The target is the toxin HigB-2 from Enterobacterales.

Target sequence: MLFIETEIFTEDVQKLLTDDEFSRFQFFLALNPDYGEVIPETGGLRKVRWVSGGKGKRAGVRVIYFHQVKHYEIRLLLIYRKCSGQVILATVLQ

Starting nanobody, numbered sequentially along the chain: QWQLVESGGGLVQAGGSLRLSCTASGFTVSNYFMGWYRQTAGNEREWVAFILTDSILYYADSVKGRFTISRDNAKNTVYLQMNSLKPEDTAVYYCAAGTDLDELVKPSDKVYWGQGTPVTVSS

A model of the two together, with the target as the first chain:
Amino acid sequence: MLFIETEIFTEDVQKLLTDDEFSRFQFFLALNPDYGEVIPETGGLRKVRWVSGGKGKRAGVRVIYFHQVKHYEIRLLLIYRKCSGQVILATVLQ
Amino acid sequence: QWQLVESGGGLVQAGGSLRLSCTASGFTVSNYFMGWYRQTAGNEREWVAFILTDSILYYADSVKGRFTISRDNAKNTVYLQMNSLKPEDTAVYYCAAGTDLDELVKPSDKVYWGQGTPVTVSS
């Protein structure tokens, strides 16, 4: 299984997950590529809520991804948290 | 108090262009997933375009290539540039804010709505 990241996913994952947390997520998703719910009318985008074990009980991250079955690829588009009713994006371009 | 105010609607001939604006107050548009929807009489609102980030944009198939969503964070405003308009584009257009893409595609009670701006495209 090949993981392909957008630039904004690559930047944001480094700010939201430790390397160990991200490795565990990738391992889980490689074994369960269709685990995320399909978002209707998006051409097959999926959303998964991921809560890794660790210190404290933080709100999980959400990952928007696409599983390209024919190429054995998972395309990681966006990772975010919600805090105080807002989307937490680690990168703001301006 | 949160408010979304749409503007820029009106009457336009087929083939023409309009730019819709959606200005937010009480919250910052860059902290939310923003979208444009449209509704005709007797039908459910249908999504038209979403902006998740400045580089991650989604369009309904019926408007792809003709409509462009964008935002200006300094003005706290989201835009919908509508080109090559068709009579089938006639609707009331709504701006909306949410925190999850699936709740925007199939709108839930957690989506915050503007009051809408009517667009009429005549042949």
């Amino acid at each position: 299984m090949l993981f392909i990241e957008t630039e904004i996913f690559t930047e944001d994952v480094q700010k939201l997950l430790t390397d160990d947390e991200f490795s565990r997520f990738q391992f889980f998703l490689a074994l369960n590529p269709d685990y995320g719910e399909v978002i209707p009318e998006t051409g097959g985008l999926r959303k998964v809520r991921w809560v890794s074990g660790g210190k404290g009980k933080r709100a999980g991250v959400r990952v928007i991804y696409f599983h390209q079955v024919k190429h054995y690829e998972i395309r990681l588009l966006l990772i975010y948290r919600k805090c105080s009713g807002q989307v937490i994006l680690a990168t703001v371009l301006q | 108090q949160w408010q979304l105010v749409e503007s820029g609607g009106g009457l336009v001939q087929a083939g023409g262009s309009l730019r819709l604006s959606c200005t937010a107050s009480g919250f910052t548009v860059s902290n939310y997933f923003m979208g444009w929807y449209r509704q005709t009489a007797g039908n459910e609102r249908e999504w038209v375009a979403f902006i998740l980030t400045d580089s991650i944009l989604y369009y309904a198939d019926s408007v792809k290539g003709r409509f462009t969503i964008s935002r200006d964070n300094a003005k706290n405003t989201v835009y919908l540039q509508m080109n090559s308009l068709k009579p089938e584009d006639t609707a009331v257009y709504y701006c909306a804010a949410g925190t999850d893409l699936d709740e925007l595609v199939k709108p839930s009670d957690k989506v915050y709505w503007g009051q809408g701006t009517p667009v009429t495209v005549s042949s």

All structures and outcomes here were computed, and none was measured in an experiment.

The first design introduced Asp100Glu into the nanobody's CDR3, and the result was a decline in predicted binding. In the starting sequence, which remained the baseline, Asp100 formed salt bridges with target Lys47, Arg62 and Lys82 and a hydrogen bond to target Tyr80. Glutamate keeps the charge and adds one methylene, but the variant had no reliable pose, so the contacts did not explain the loss.

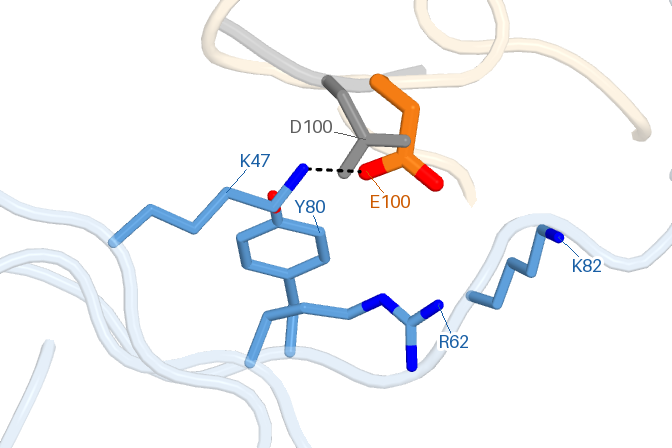
Asp100Glu, with the old side chain in gray, the new one in orange, and target Lys47, Arg62, Tyr80 and Lys82 in blue. Only one of the repeated predictions is pictured each time, with dashes for its possible hydrogen bonds; only those that persist from model to model count as bonds in the text.

The consequence of Asp102Tyr, also in CDR3, was weakened binding in the prediction. Asp102 had rested against target Ile39 and paired with Lys47, though it also lay near the like charge of target Glu37. Tyrosine cannot form a salt bridge, and losing that probably outweighed any relief from repulsion.

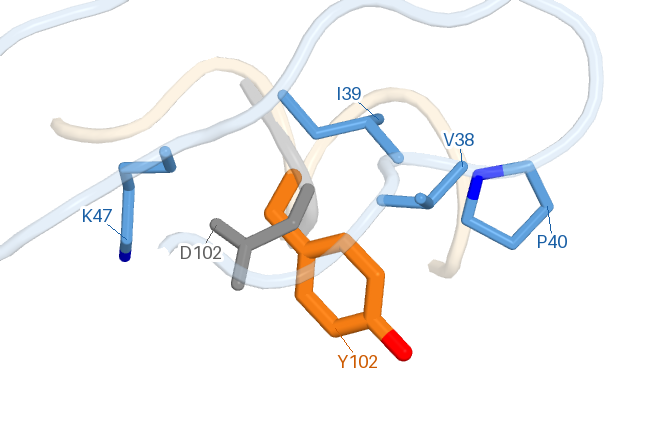
Asp102Tyr laid onto the earlier design's pose, with target Val38, Ile39, Pro40 and Lys47.

In the Thr99Val variant, the binder's modelled hold on the target was weaker. This CDR3 threonine had hydrogen-bonded to target Lys82 while touching Gly85 and Val87. Valine has nearly the same shape but no hydroxyl, which suggests that the hydrogen bond mattered.

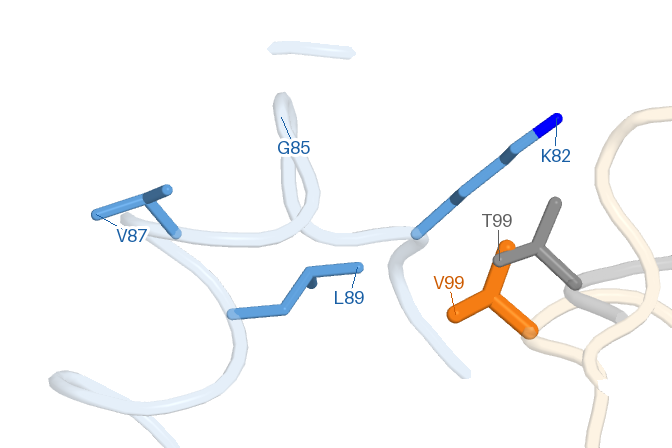
Thr99Val beside target Lys82, Gly85, Val87 and Leu89.

Applied to the baseline, Thr99Arg disfavored predicted binding. No dependable pose emerged, but replacing a small hydrogen-bonding partner of target Lys82 with a long, positive side chain could cause both crowding and repulsion.

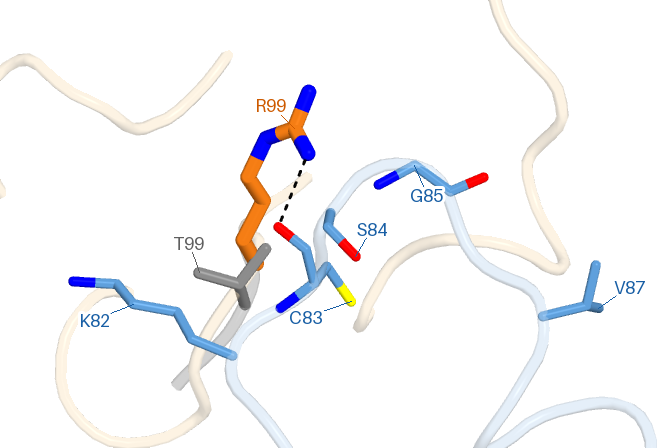
Thr99Arg with target Lys82, Cys83, Ser84, Gly85 and Val87.

Introducing Leu101Tyr into CDR3 brought a decline in computed binding. Leu101 had made a hydrophobic contact with target Ile39. The tyrosine's placement was uncertain, though a larger, rigid ring with a polar tip may fit that aliphatic surface less well.

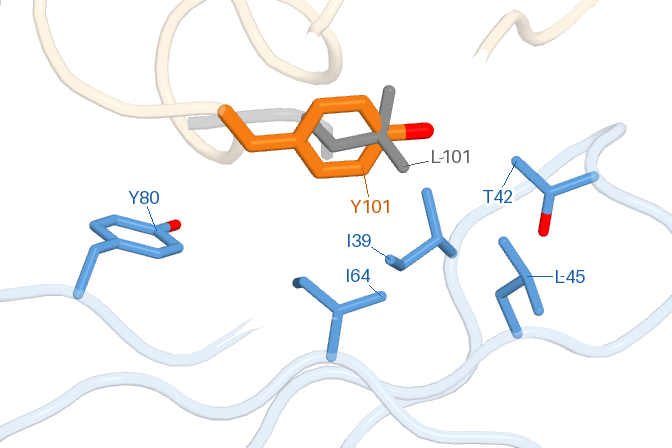
Leu101Tyr among target Ile39, Thr42, Leu45, Ile64 and Tyr80.

The predicted consequence of Tyr32Leu, in CDR1, was weakened binding. Tyr32 had lain against target Gln86. An aromatic ring offers glutamine a broad, flat face, which a branched leucine probably could not reproduce.

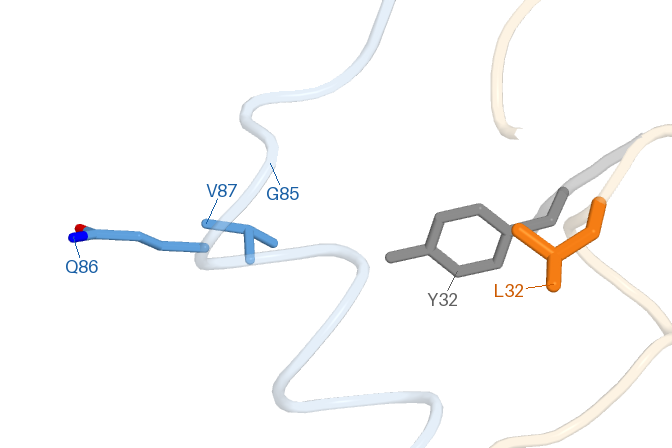
Tyr32Leu next to target Gly85, Gln86 and Val87.

In the Thr53Ala variant, the binder's predicted hold was stronger, and this design became the baseline. Thr53, in CDR2, had packed against target Ile8, whereas alanine only grazed Ile8, Leu78 and Leu89. Elsewhere, binder Ile56 picked up a contact with target Thr6 and binder Val105 one with target Glu41, while binder Asp102 stopped packing against target Lys47 but kept the salt bridge. The smaller side chain may have let the neighboring residues settle more comfortably.

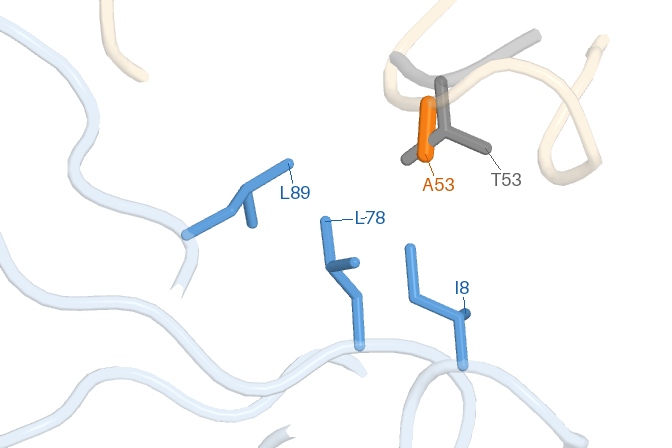
Thr53Ala with target Ile8, Leu78 and Leu89.

Applied to the new baseline, Tyr58Arg strongly disfavored modelled binding. This CDR2 tyrosine had covered target Leu45 and Leu77. The variant could not be placed with confidence, and a likely reason is that two leucines offer nothing to compensate for burying a charge.

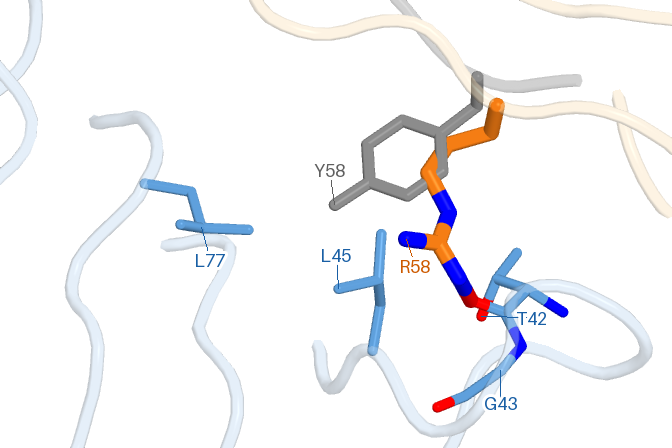
Tyr58Arg near target Thr42, Gly43, Leu45 and Leu77.

Introducing Leu101Ile gave a decline in predicted binding. In this baseline, Leu101 touched both Ile39 and Ile64 of the target. Isoleucine is just as large and similarly hydrophobic but branches closer to the backbone, so the loss hints that shape counted here as well as chemistry.

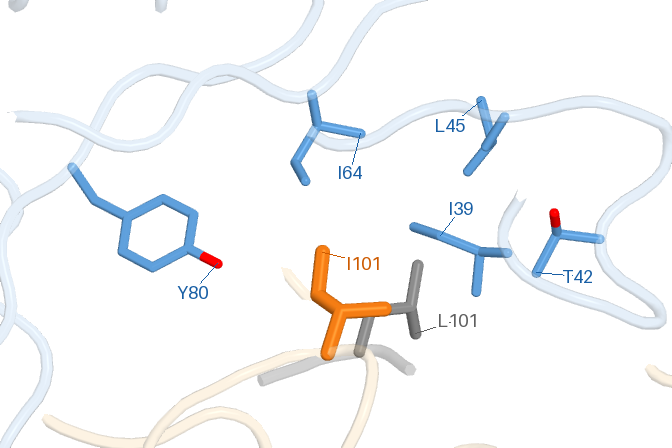
Leu101Ile with target Ile39, Thr42, Leu45, Ile64 and Tyr80.

With Asp102Glu, computed binding was essentially preserved. Glutamate made the same contact with target Ile39 and the same salt bridge to Lys47 as aspartate, so the position appeared to care more about charge than length. The edit was not carried forward.

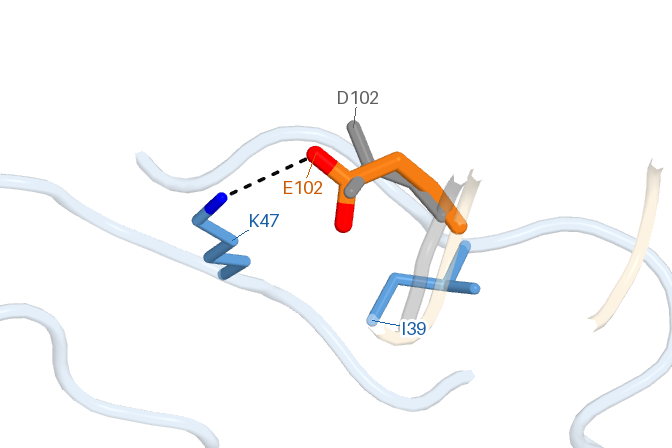
Asp102Glu beside target Ile39 and Lys47.

In the Phe33Leu variant, the binder's modelled hold was far weaker. The ring of Phe33, in CDR1, had sat against target Leu78, Tyr80 and Val87. Leucine kept the hydrophobic character yet yielded no trustworthy pose, perhaps because it was too small to span all three.

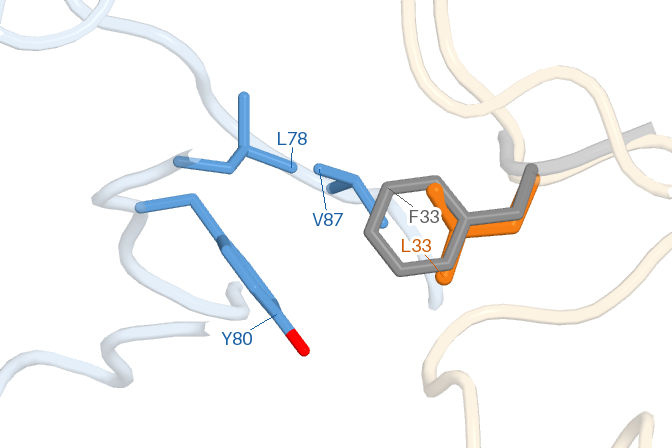
Phe33Leu with target Leu78, Tyr80 and Val87.

Applied to the baseline, Thr99Glu was predicted to disfavor binding. Thr99 had hydrogen-bonded to target Lys82 and fitted against Lys82, Gln86 and Val87. An acid might in principle pair with that lysine, but no convincing pose supported this. Glutamate may have been too long for the spot, and it added negative charge right beside binder Asp100.

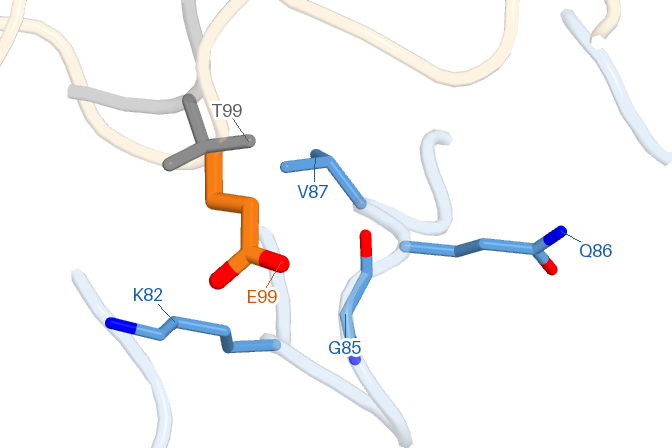
Thr99Glu alongside target Lys82, Gly85, Gln86 and Val87.

Introducing Phe33Asp produced a steep decline in predicted binding. The edit removed the ring that had covered target Leu78, Tyr80 and Val87. A short carboxylate would be expected to leave much of that space empty and to be costly to strip of water.

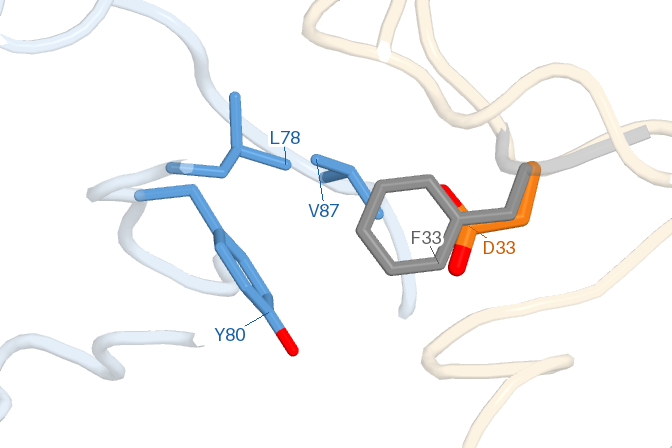
Phe33Asp laid onto the earlier design's pose, with target Leu78, Tyr80 and Val87.

The consequence of Phe33Glu was greatly weakened binding in the model. Its extra methylene did not make up for the ring's contacts with the same three target residues, presumably because it still brought a charge to a largely nonpolar patch.

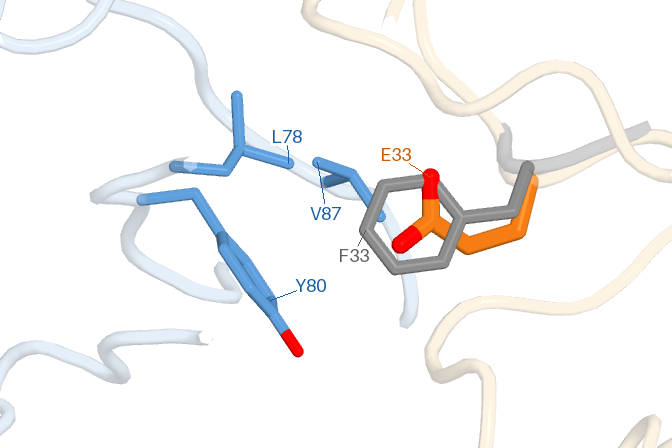
Phe33Glu superimposed on the earlier design's pose, beside target Leu78, Tyr80 and Val87.

With Asp100Glu, this time made on the baseline carrying Ala53, the binder's predicted hold was stronger, and the edit was kept. Asp100 in that baseline had bridged to target Lys47 and Lys82 and hydrogen-bonded to Tyr80, but it no longer paired with Arg62. Glutamate retained those interactions, reached Arg62 and also packed against Tyr80, which plausibly explains the gain. The same edit had fared worse in the starting sequence, and the two backgrounds differed only by Thr53Ala, so its value depended on a residue in another loop.

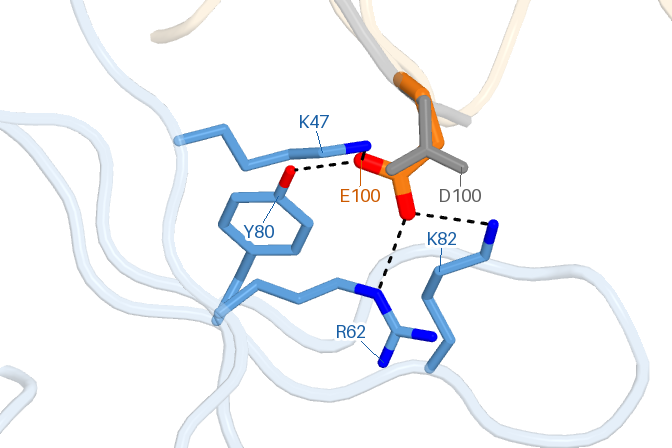
Asp100Glu with target Lys47, Arg62, Tyr80 and Lys82.

Applied to that baseline, Pro107Gln favored computed binding and was carried forward. Neither residue at this CDR3 position made a lasting contact with the target, although binder Glu100 gained packing against target Lys47. Removing proline's backbone constraint may have let the loop adjust, but direct contacts did not account for the result.

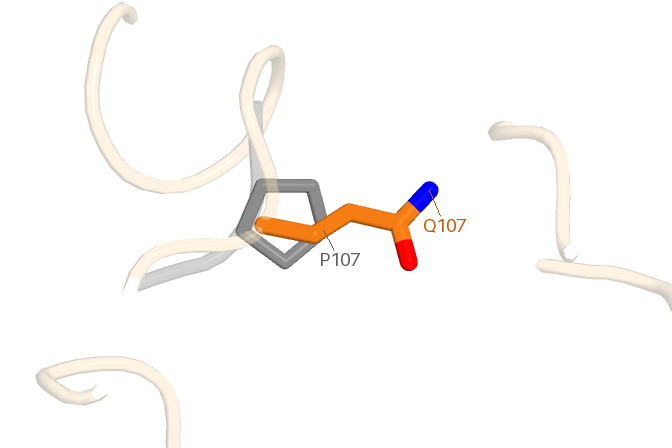
Pro107Gln, with no target residue near enough to be drawn.

Introducing Tyr58Leu gave an improvement in predicted binding, and the baseline took on this edit too. Tyrosine had touched target Leu45 and Leu77, while leucine touched only Leu45. However, binder Leu101 regained contact with target Ile64, and binder Val105 with target Ile39. A compact hydrophobic residue may have suited the leucine surface, as arginine apparently had not, while letting CDR3 sit closer.

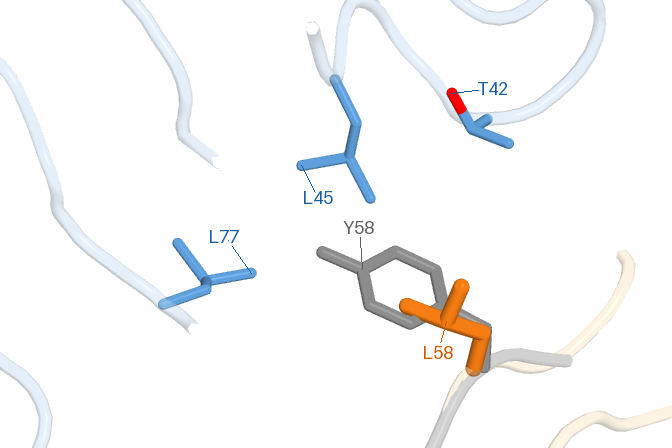
Tyr58Leu near target Thr42, Leu45 and Leu77.

The modelled consequence of Leu101Arg was severely weakened binding. Leu101 had nestled against target Ile39 and Ile64, and the variant had no reliable pose. Arginine would bring a positive charge to that hydrophobic spot, close to the target's basic residues, which may explain the size of the loss.

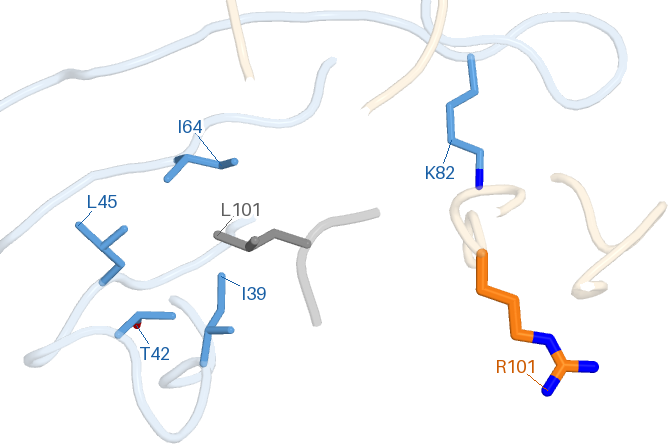
Leu101Arg laid onto the earlier design's pose, with target Ile39, Thr42, Leu45, Ile64 and Lys82.

In the Phe33Trp variant, the binder's predicted hold was much weaker. Tryptophan is aromatic, like the phenylalanine that had fitted against target Leu78, Tyr80 and Val87, but its larger ring system probably lacked room there. Together with the leucine and acid variants, this pointed to a narrow requirement for both size and chemistry.

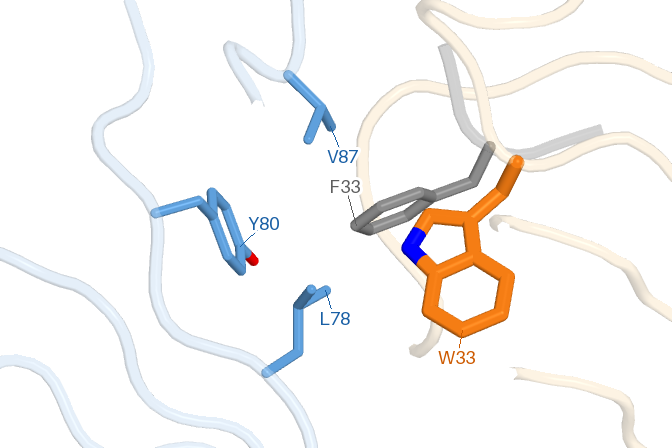
Phe33Trp with target Leu78, Tyr80 and Val87.

The best design overall combined Thr53Ala, Tyr58Leu, Asp100Glu and Pro107Gln, and it was predicted to bind far better than the starting nanobody.

Final sequence: QWQLVESGGGLVQAGGSLRLSCTASGFTVSNYFMGWYRQTAGNEREWVAFILADSILLYADSVKGRFTISRDNAKNTVYLQMNSLKPEDTAVYYCAAGTELDELVKQSDKVYWGQGTPVTVSS

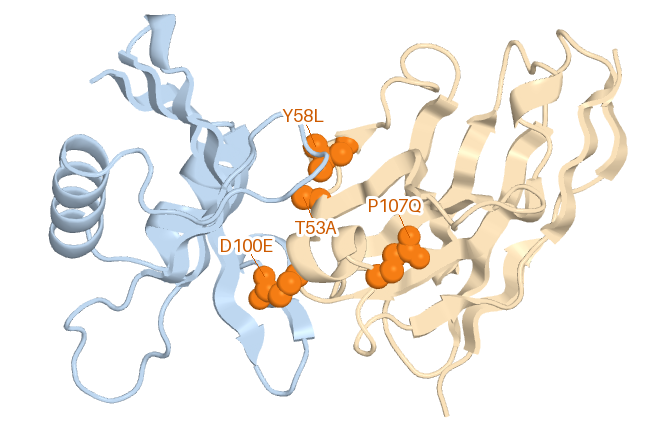
The whole final complex, with the target in pale blue, the binder in pale orange and the side chains that differ from the start as orange spheres.

For this target, the predictions favor an acidic CDR3 with closely fitted hydrophobic residues around it. Binder position 100 wants a carboxylate facing target Lys47, Arg62, Lys82 and Tyr80, with glutamate preferred once Ala53 is present. Position 102 accepts either acid opposite target Lys47, and position 99 does best with a small, hydrogen-bonding threonine beside target Lys82.

On the hydrophobic side, they favor binder Phe33 against target Leu78, Tyr80 and Val87, binder Leu101 against target Ile39 and Ile64, and binder Leu58 against target Leu45. They also prefer binder Tyr32 on target Gln86, a small alanine at 53, and glutamine over proline at 107, away from the contact surface. The final model also retained a backbone hydrogen bond from binder Asn31 to target Val87 and a hydrogen bond from the binder's framework Trp47 to target Glu41, though no edit tested either.

The changes they most strongly disfavor are replacing binder Phe33, whether with a smaller, larger or acidic residue, and putting arginine at 58 or 101. They also argue against giving up the acid at 102, and against assuming that a near match is safe, since Thr99Val and Leu101Ile both lowered predicted binding.